Target, an HNH nuclease domain-containing protein from Eubacteriales (possibly a single domain): MCFPSDICNYTEAGRTKIHSLQKAIDPWTLQQLMQNPIRGKSAELNDNRISLYVAQRGKCAITGDALELGDMNVHHIIPTHLQGDDRYANLVLLTSDAHKLVHAIQEETVQKYLLKLQNCTIHFQRLNKMRKHAGLSEISTNR

Starting minibinder, 72 residues: QDYESEEERVEDIRETLEILYKNLPGYPAEKLERYGRPLLEYARESPDLSEESIRKIEKTFNTYVEEVRRNQ

Backbone model:
Amino acid sequence: MCFPSDICNYTEAGRTKIHSLQKAIDPWTLQQLMQNPIRGKSAELNDNRISLYVAQRGKCAITGDALELGDMNVHHIIPTHLQGDDRYANLVLLTSDAHKLVHAIQEETVQKYLLKLQNCTIHFQRLNKMRKHAGLSEISTNR
Amino acid sequence: QDYESEEERVEDIRETLEILYKNLPGYPAEKLERYGRPLLEYARESPDLSEESIRKIEKTFNTYVEEVRRNQ
Repeated sequence: MCFPSDICNYTEAGRTKIHSLQKAIDPWTLQQLMQNPIRGKSAELNDNRISLYVAQRGKCAITGDALELGDMNVHHIIPTHLQGDDRYANLVLLTSDAHKLVHAIQEETVQKYLLKLQNCTIHFQRLNKMRKHAGLSEISTNR
Repeated sequence: QDYESEEERVEDIRETLEILYKNLPGYPAEKLERYGRPLLEYARESPDLSEESIRKIEKTFNTYVEEVRRNQ
């Protein structure tokens, strides 16, 4: 078990095996999403962006990093040029870095972003599912 | 991800609906239904959920919609 080094508020052997505190979704961020639709995107995409933010608990689907208003990308699993739609099942929210890793073609680019994201617990199964839909090879899950 | 029991998946979806419902106080019933309904449709299309599990999720969603409408 690993304790965060910046939070030593309590540590009692035998009582604190797992931190059970879950951070709730930030209501202010959710409100901003509802008030500020992305211009030029469908109403359906903008509605689903809100639903996805809640369903993903305000976190990137691949890295688990918090989704910030300036770093939140609506990703189409099936791209629009391949007839992908704006339905909920075809959309996912990612950080910019995760989005770049999904689309990375060159092995050098893959390694760059794996290094950049080395402190994240990357959800490789989801990453490789999205890469497969983009026509790209799987990234190794050997860690 | 795939090692979660069906029951755990159902409860995660229901908790997500609860988070949506409870973190938008004063939210109009129309908007709450609009943003929660995609989660319900996602569950209906999931091949890994039984009809019983989908009905549990539907009941939770409908209960929250009714509560919002009662309090409008």

The site was a largely helical surface of the target. From the binder's first helix, T16 and L20 rested on target V54. From its second, R34 formed a salt bridge with target D47, Y35 lay against target M34, D47 and I50, and P38 met target Y88. All structures and binding effects described here were inferred by computation, not observed.

## Step 1: positions 11 and 23

Together, E11->V and N23->L in the first helix were computed to be strongly favorable. Binder N23 had lacked a steady partner, whereas leucine reached target I25, P27 and L30, a nonpolar patch suited to a hydrocarbon side chain. Position 11 made no lasting contact in either form. The pose shifted, bringing binder R14 against target I7 and binder I19 against target V54 and R57. Leucine offered the clearer explanation, but neither swap was tested alone. Both were carried forward.

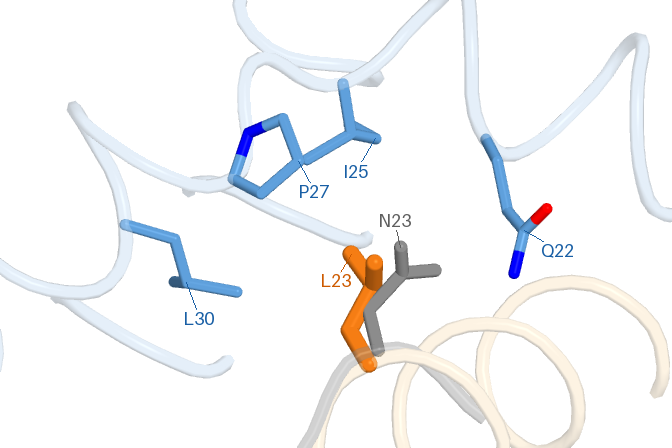
N23->L near target I25, P27 and L30, with the old binder overlaid on the new pose, the old side chain gray, the new one orange and target residues blue. These views use one predicted model apiece and draw its polar contacts as dashes; the discussion ignores those that don't recur across predictions.

## Step 2: positions 20 and 35

With L20->M and Y35->D, the model judged binding much less likely. Binder L20 had touched target V54, while Y35 had covered target M34, D47 and I50 and made a backbone hydrogen bond with target S51. The variant had no reliable pose. Aspartate removed a broad ring and may have been repelled by target D47, though methionine could also have contributed. Both swaps were dropped.

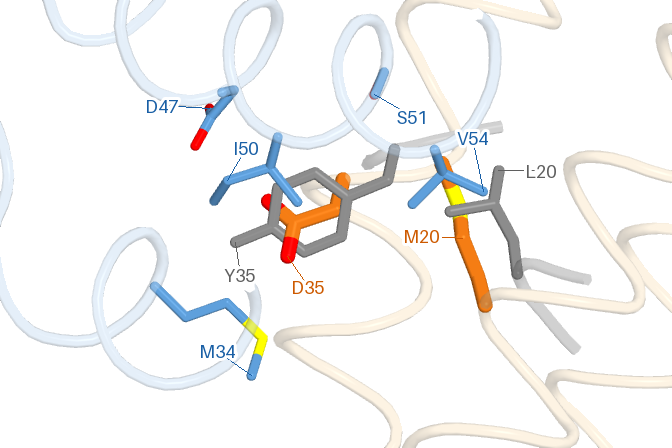
Y35->D and L20->M with target M34, D47, I50, S51 and V54.

## Step 3: positions 15 and 20

The pair E15->L and L20->K was computed to be highly unfavorable and was discarded. Binder E15 had formed salt bridges with target K17 and R57, which leucine could not do. Lysine, meanwhile, put a charge where leucine had met nonpolar target V54. Either change could explain why the model could not place this variant with confidence.

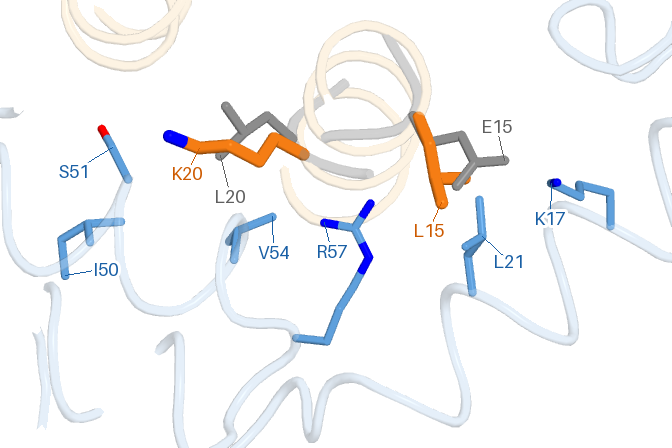
E15->L and L20->K overlaid on the earlier pose, near target K17, V54 and R57.

## Step 4: position 48

D48->A, in a binder loop, left the design far less likely to bind, by the model. Neither residue held a steady target contact, yet the binder adopted a different pose. The contacts did not explain this; aspartate may have helped shape the loop. D48 stayed.

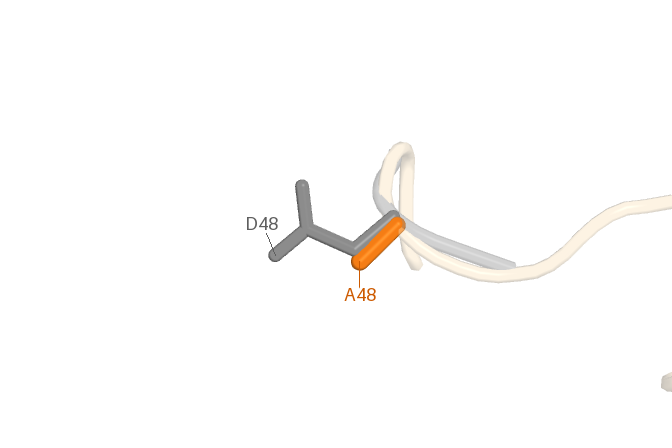
D48->A, with the old binder overlaid on the new pose and no target residue close enough to draw.

## Step 5: position 31

K31->Y in the second helix was computed to be favorable. Lysine had no steady partner, but the tyrosine ring settled against target M34, whose sulfur-containing side chain pairs well with aromatics. The gain came despite the loss of the salt bridge between binder R34 and target D47. Y31 joined the best design so far.

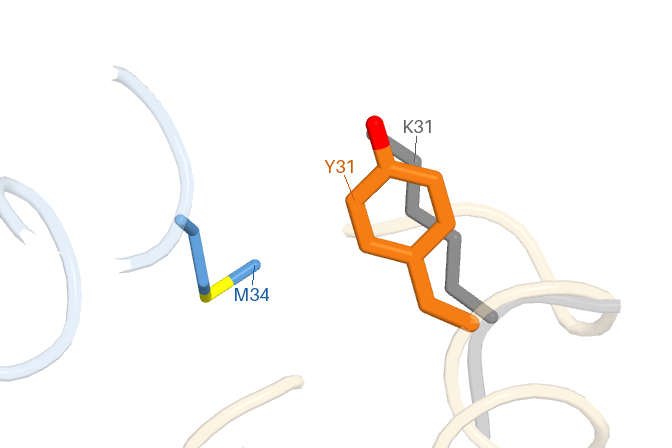
K31->Y beside target M34.

## Step 6: position 34

R34->K left predicted binding about the same. The pose shifted, but lysine lay against target D47 as arginine had, suggesting that either long, positive side chain suited this acidic neighbor. Arginine was retained.

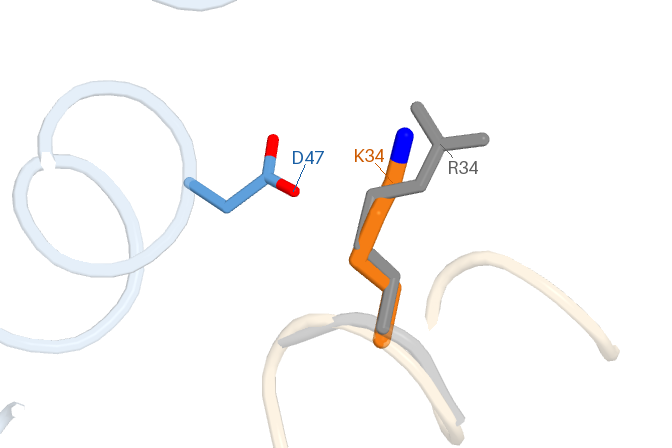
R34->K beside target D47.

## Step 7: position 25

By the model, P25->K made binding more likely. Neither residue at this first-helix position steadily touched the target, but the pose shifted and binder L23 recovered a contact with target P27 that had lapsed. Proline lacks the backbone NH used in helical hydrogen bonds, so replacing it may have helped the helix present L23. K25 was carried forward.

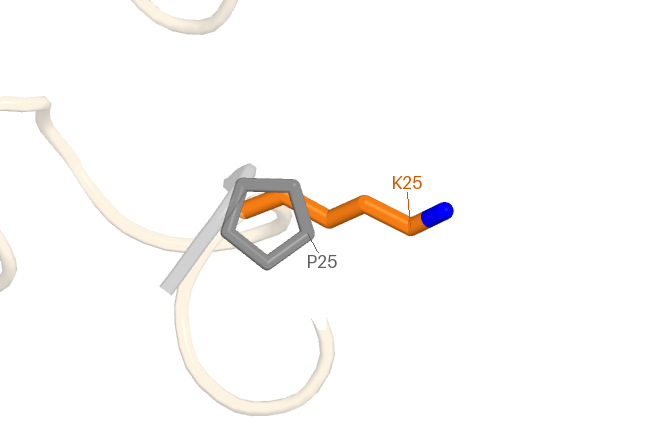
P25->K, with no target residue close enough to draw.

## Step 8: position 15

On its own, E15->S was computed to be very unfavorable. In the best design so far, glutamate lay against target I18 and formed a salt bridge with target R57. Short, uncharged serine kept neither interaction, and the binder took a different pose. This pointed to a need for glutamate's reach, its charge or both, and E15 stayed.

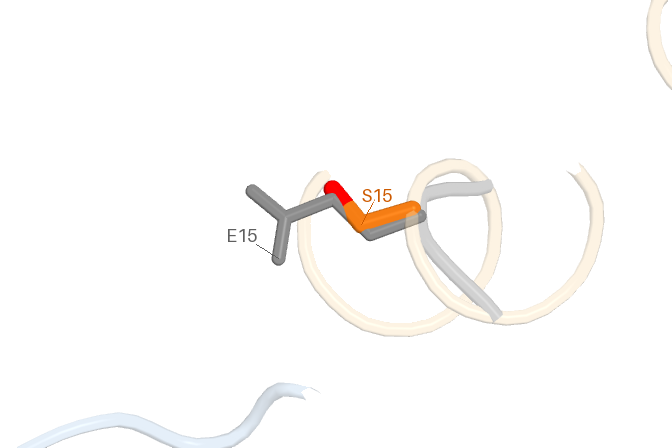
E15->S, with the old binder overlaid on the new pose and no target residue close enough to draw.

## Step 9: position 45

The computed effect of E45->D in the second helix was negligible. Aspartate, one carbon shorter, lost glutamate's salt bridge with target R87 as the pose shifted. That bridge therefore appeared dispensable, although the swap was not adopted.

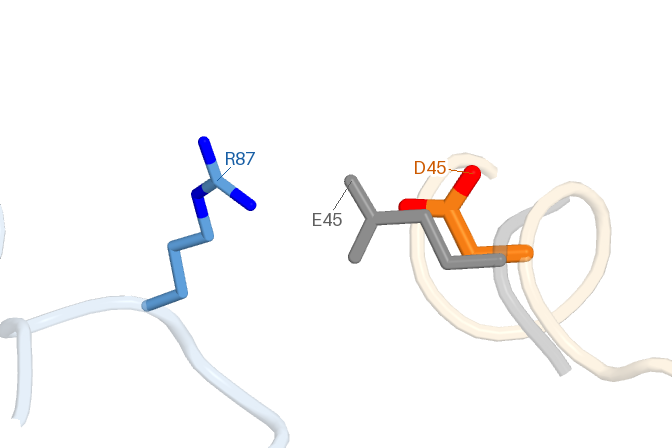
E45->D near target R87.

## Step 10: position 31

Y31->E neither raised nor lowered the modelled likelihood of binding appreciably. By now binder Y31 only grazed target M34, and glutamate did likewise. The pose shifted, and binder R34 regained its salt bridge with target D47. That may have compensated for the ring, or the earlier benefit may have come mainly from removing lysine. Y31 remained.

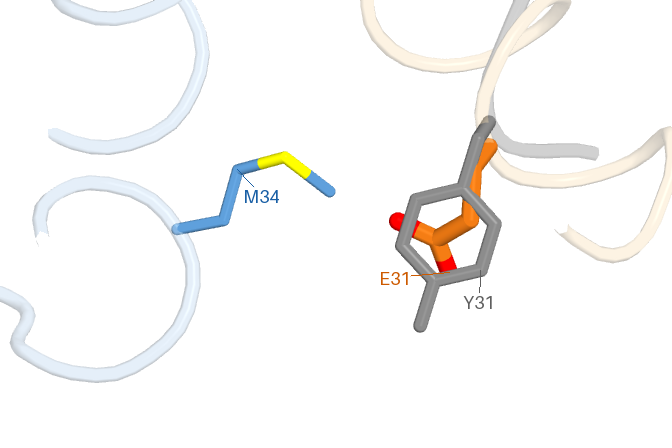
Y31->E near target M34.

## Step 11: position 15

The model rated E15->K as far less likely to bind. The contact with target I18 and the salt bridge with target R57 vanished, and the pose was different. Lysine offered length but the opposite charge. Taken with serine and leucine, it suggested that negative charge mattered beside target R57. The swap was rejected.

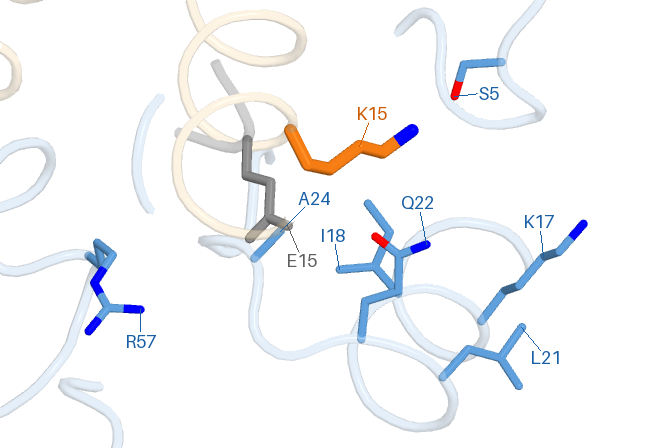
E15->K near target K17, I18, L21 and R57.

## Step 12: positions 14 and 18

Combining R14->D with E18->Y in the first helix was computed to be roughly neutral. Binder R14 no longer had a steady partner, while aspartate touched target P4. Binder E18 had hydrogen-bonded to target N9 and rested on target I18; tyrosine instead met target I7 and L21 and hydrogen-bonded to target Q22. In the shifted pose, binder I19 also reached target I25. The new interactions may simply have offset the old, and neither swap was kept.

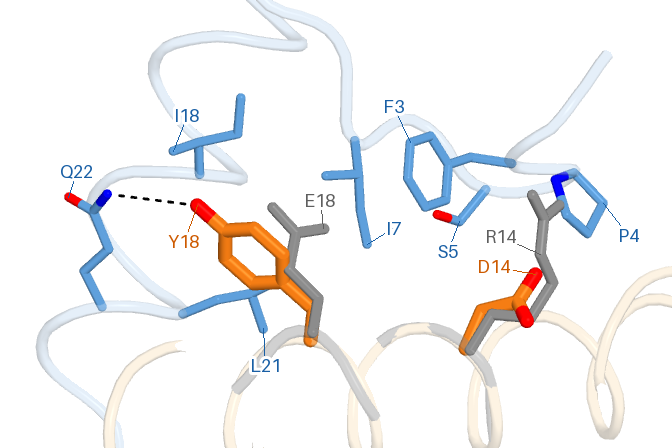
R14->D and E18->Y near target P4, I7, I18, L21 and Q22.

## Step 13: position 1

Predicted binding hardly changed with Q1->R. At the binder's N-terminus, glutamine had brushed target L91, and arginine only skimmed target L52 and Y88. Such glancing contacts probably contributed little, and Q1 stayed.

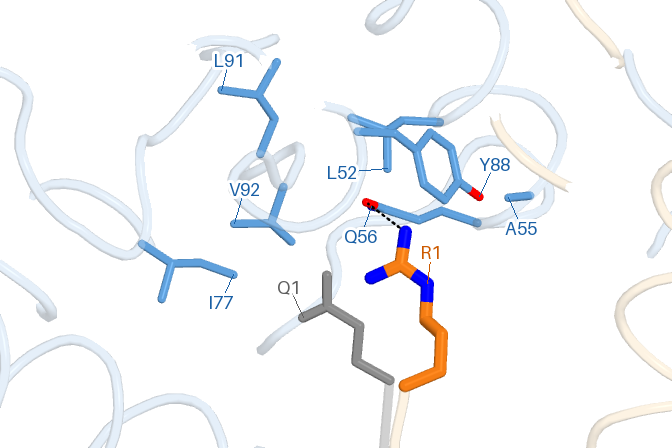
Q1->R near target L52, Y88 and L91.

## Step 14: position 1

Q1->V was computed to make little difference. Valine gave up the faint contact with target L91 and found no steady replacement. With polar, charged and nonpolar residues faring alike, this position seemed peripheral. The best design so far was unchanged.

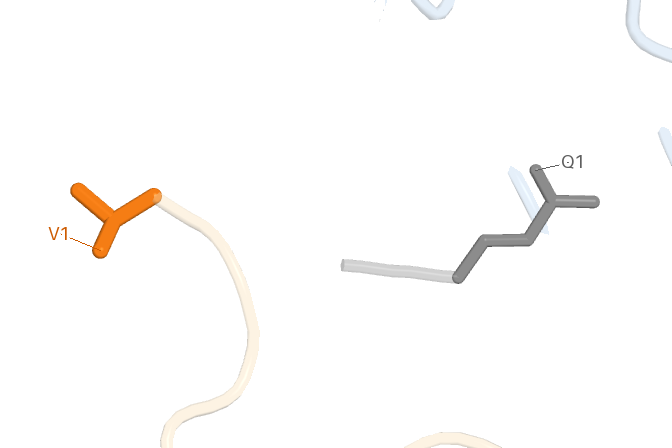
Q1->V, with the old binder overlaid on the new pose and no target residue close enough to draw.

## Step 15: positions 19 and 35

I19->G with Y35->N proved sharply unfavorable in the computation. Binder I19 had nestled against target L21, V54 and R57, whereas glycine, which also tends to destabilize helices, scarcely reached V54. Asparagine kept target I50 and the backbone hydrogen bond with target S51, and added hydrogen bonding to S51, but lost target M34 and D47. The pose shifted, restoring the salt bridge from binder R34 to target D47. These polar gains apparently could not replace the lost packing, though the cost of each swap was unresolved. Both were dropped.

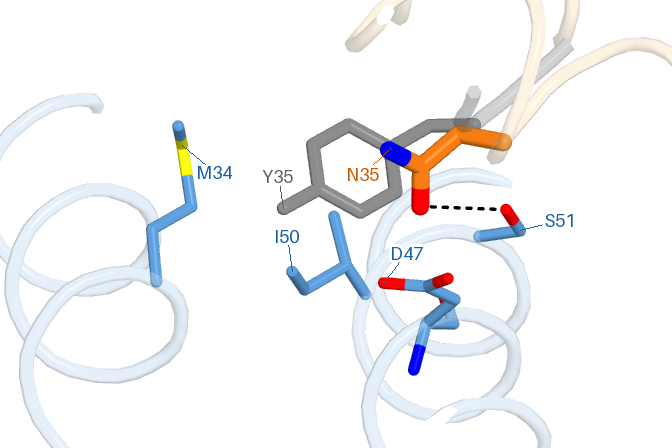
Y35->N near target M34, D47, I50 and S51.

## Step 16: positions 16 and 18

With T16->I and E18->Y, the design was about as likely to bind as before, by the model. Isoleucine preserved threonine's packing on target V54 and A55 but, lacking a hydroxyl, lost the hydrogen bond to target R57. In a shifted pose, tyrosine exchanged target N9 and I18 for target P4, L21 and Q22, hydrogen-bonding to the last. Gains and losses may have balanced, and neither swap was adopted.

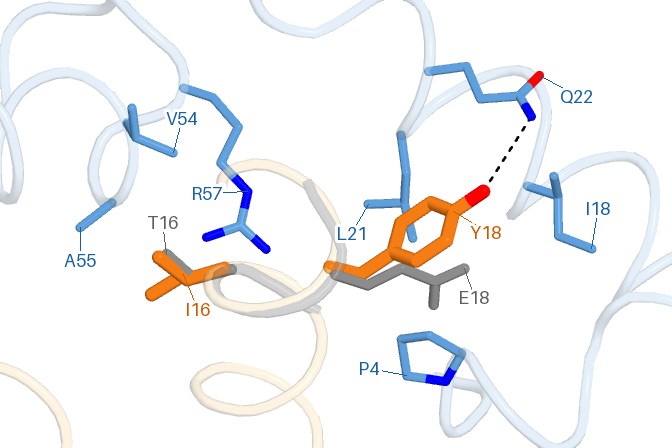
T16->I and E18->Y near target P4, L21, Q22, V54, A55 and R57.

## The final design

The best design overall came from step 7 and carried E11->V, N23->L, P25->K and K31->Y. It had a confidently modelled interface and was predicted to be far more likely to bind than the start.

Final sequence: QDYESEEERVVDIRETLEILYKLLKGYPAEYLERYGRPLLEYARESPDLSEESIRKIEKTFNTYVEEVRRNQ

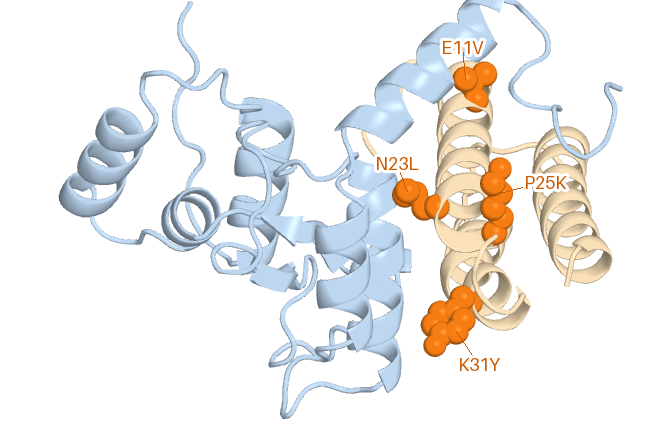
The whole final complex, with the target pale blue, the binder pale orange and side chains that differ from the start as orange spheres.

## What the target wanted

The predictions favored an acidic side chain facing target R57, supplied by binder E15 alongside D12. They also favored nonpolar packing, with binder I19 and L20 on target V54, binder L23 on target I25, P27 and L30, and aromatic binder Y35 across target M34, D47 and I50. These hydrophobic positions were changed only in paired swaps, so their individual importance remained an inference. Binder P38, L39 and Y42 covered target Y88 but were never varied.

Away from the contacts, the model preferred aspartate to alanine at binder position 48 and lysine to proline at 25. At 31, tyrosine surpassed lysine and glutamate matched tyrosine. Binder positions 1, 34 and 45 tolerated the swaps tried, as did 14, 16 and 18 in pairs. The predictions argued chiefly against removing the negative charge at binder position 15, and against putting small or charged residues where I19, L20 and Y35 packed against the target.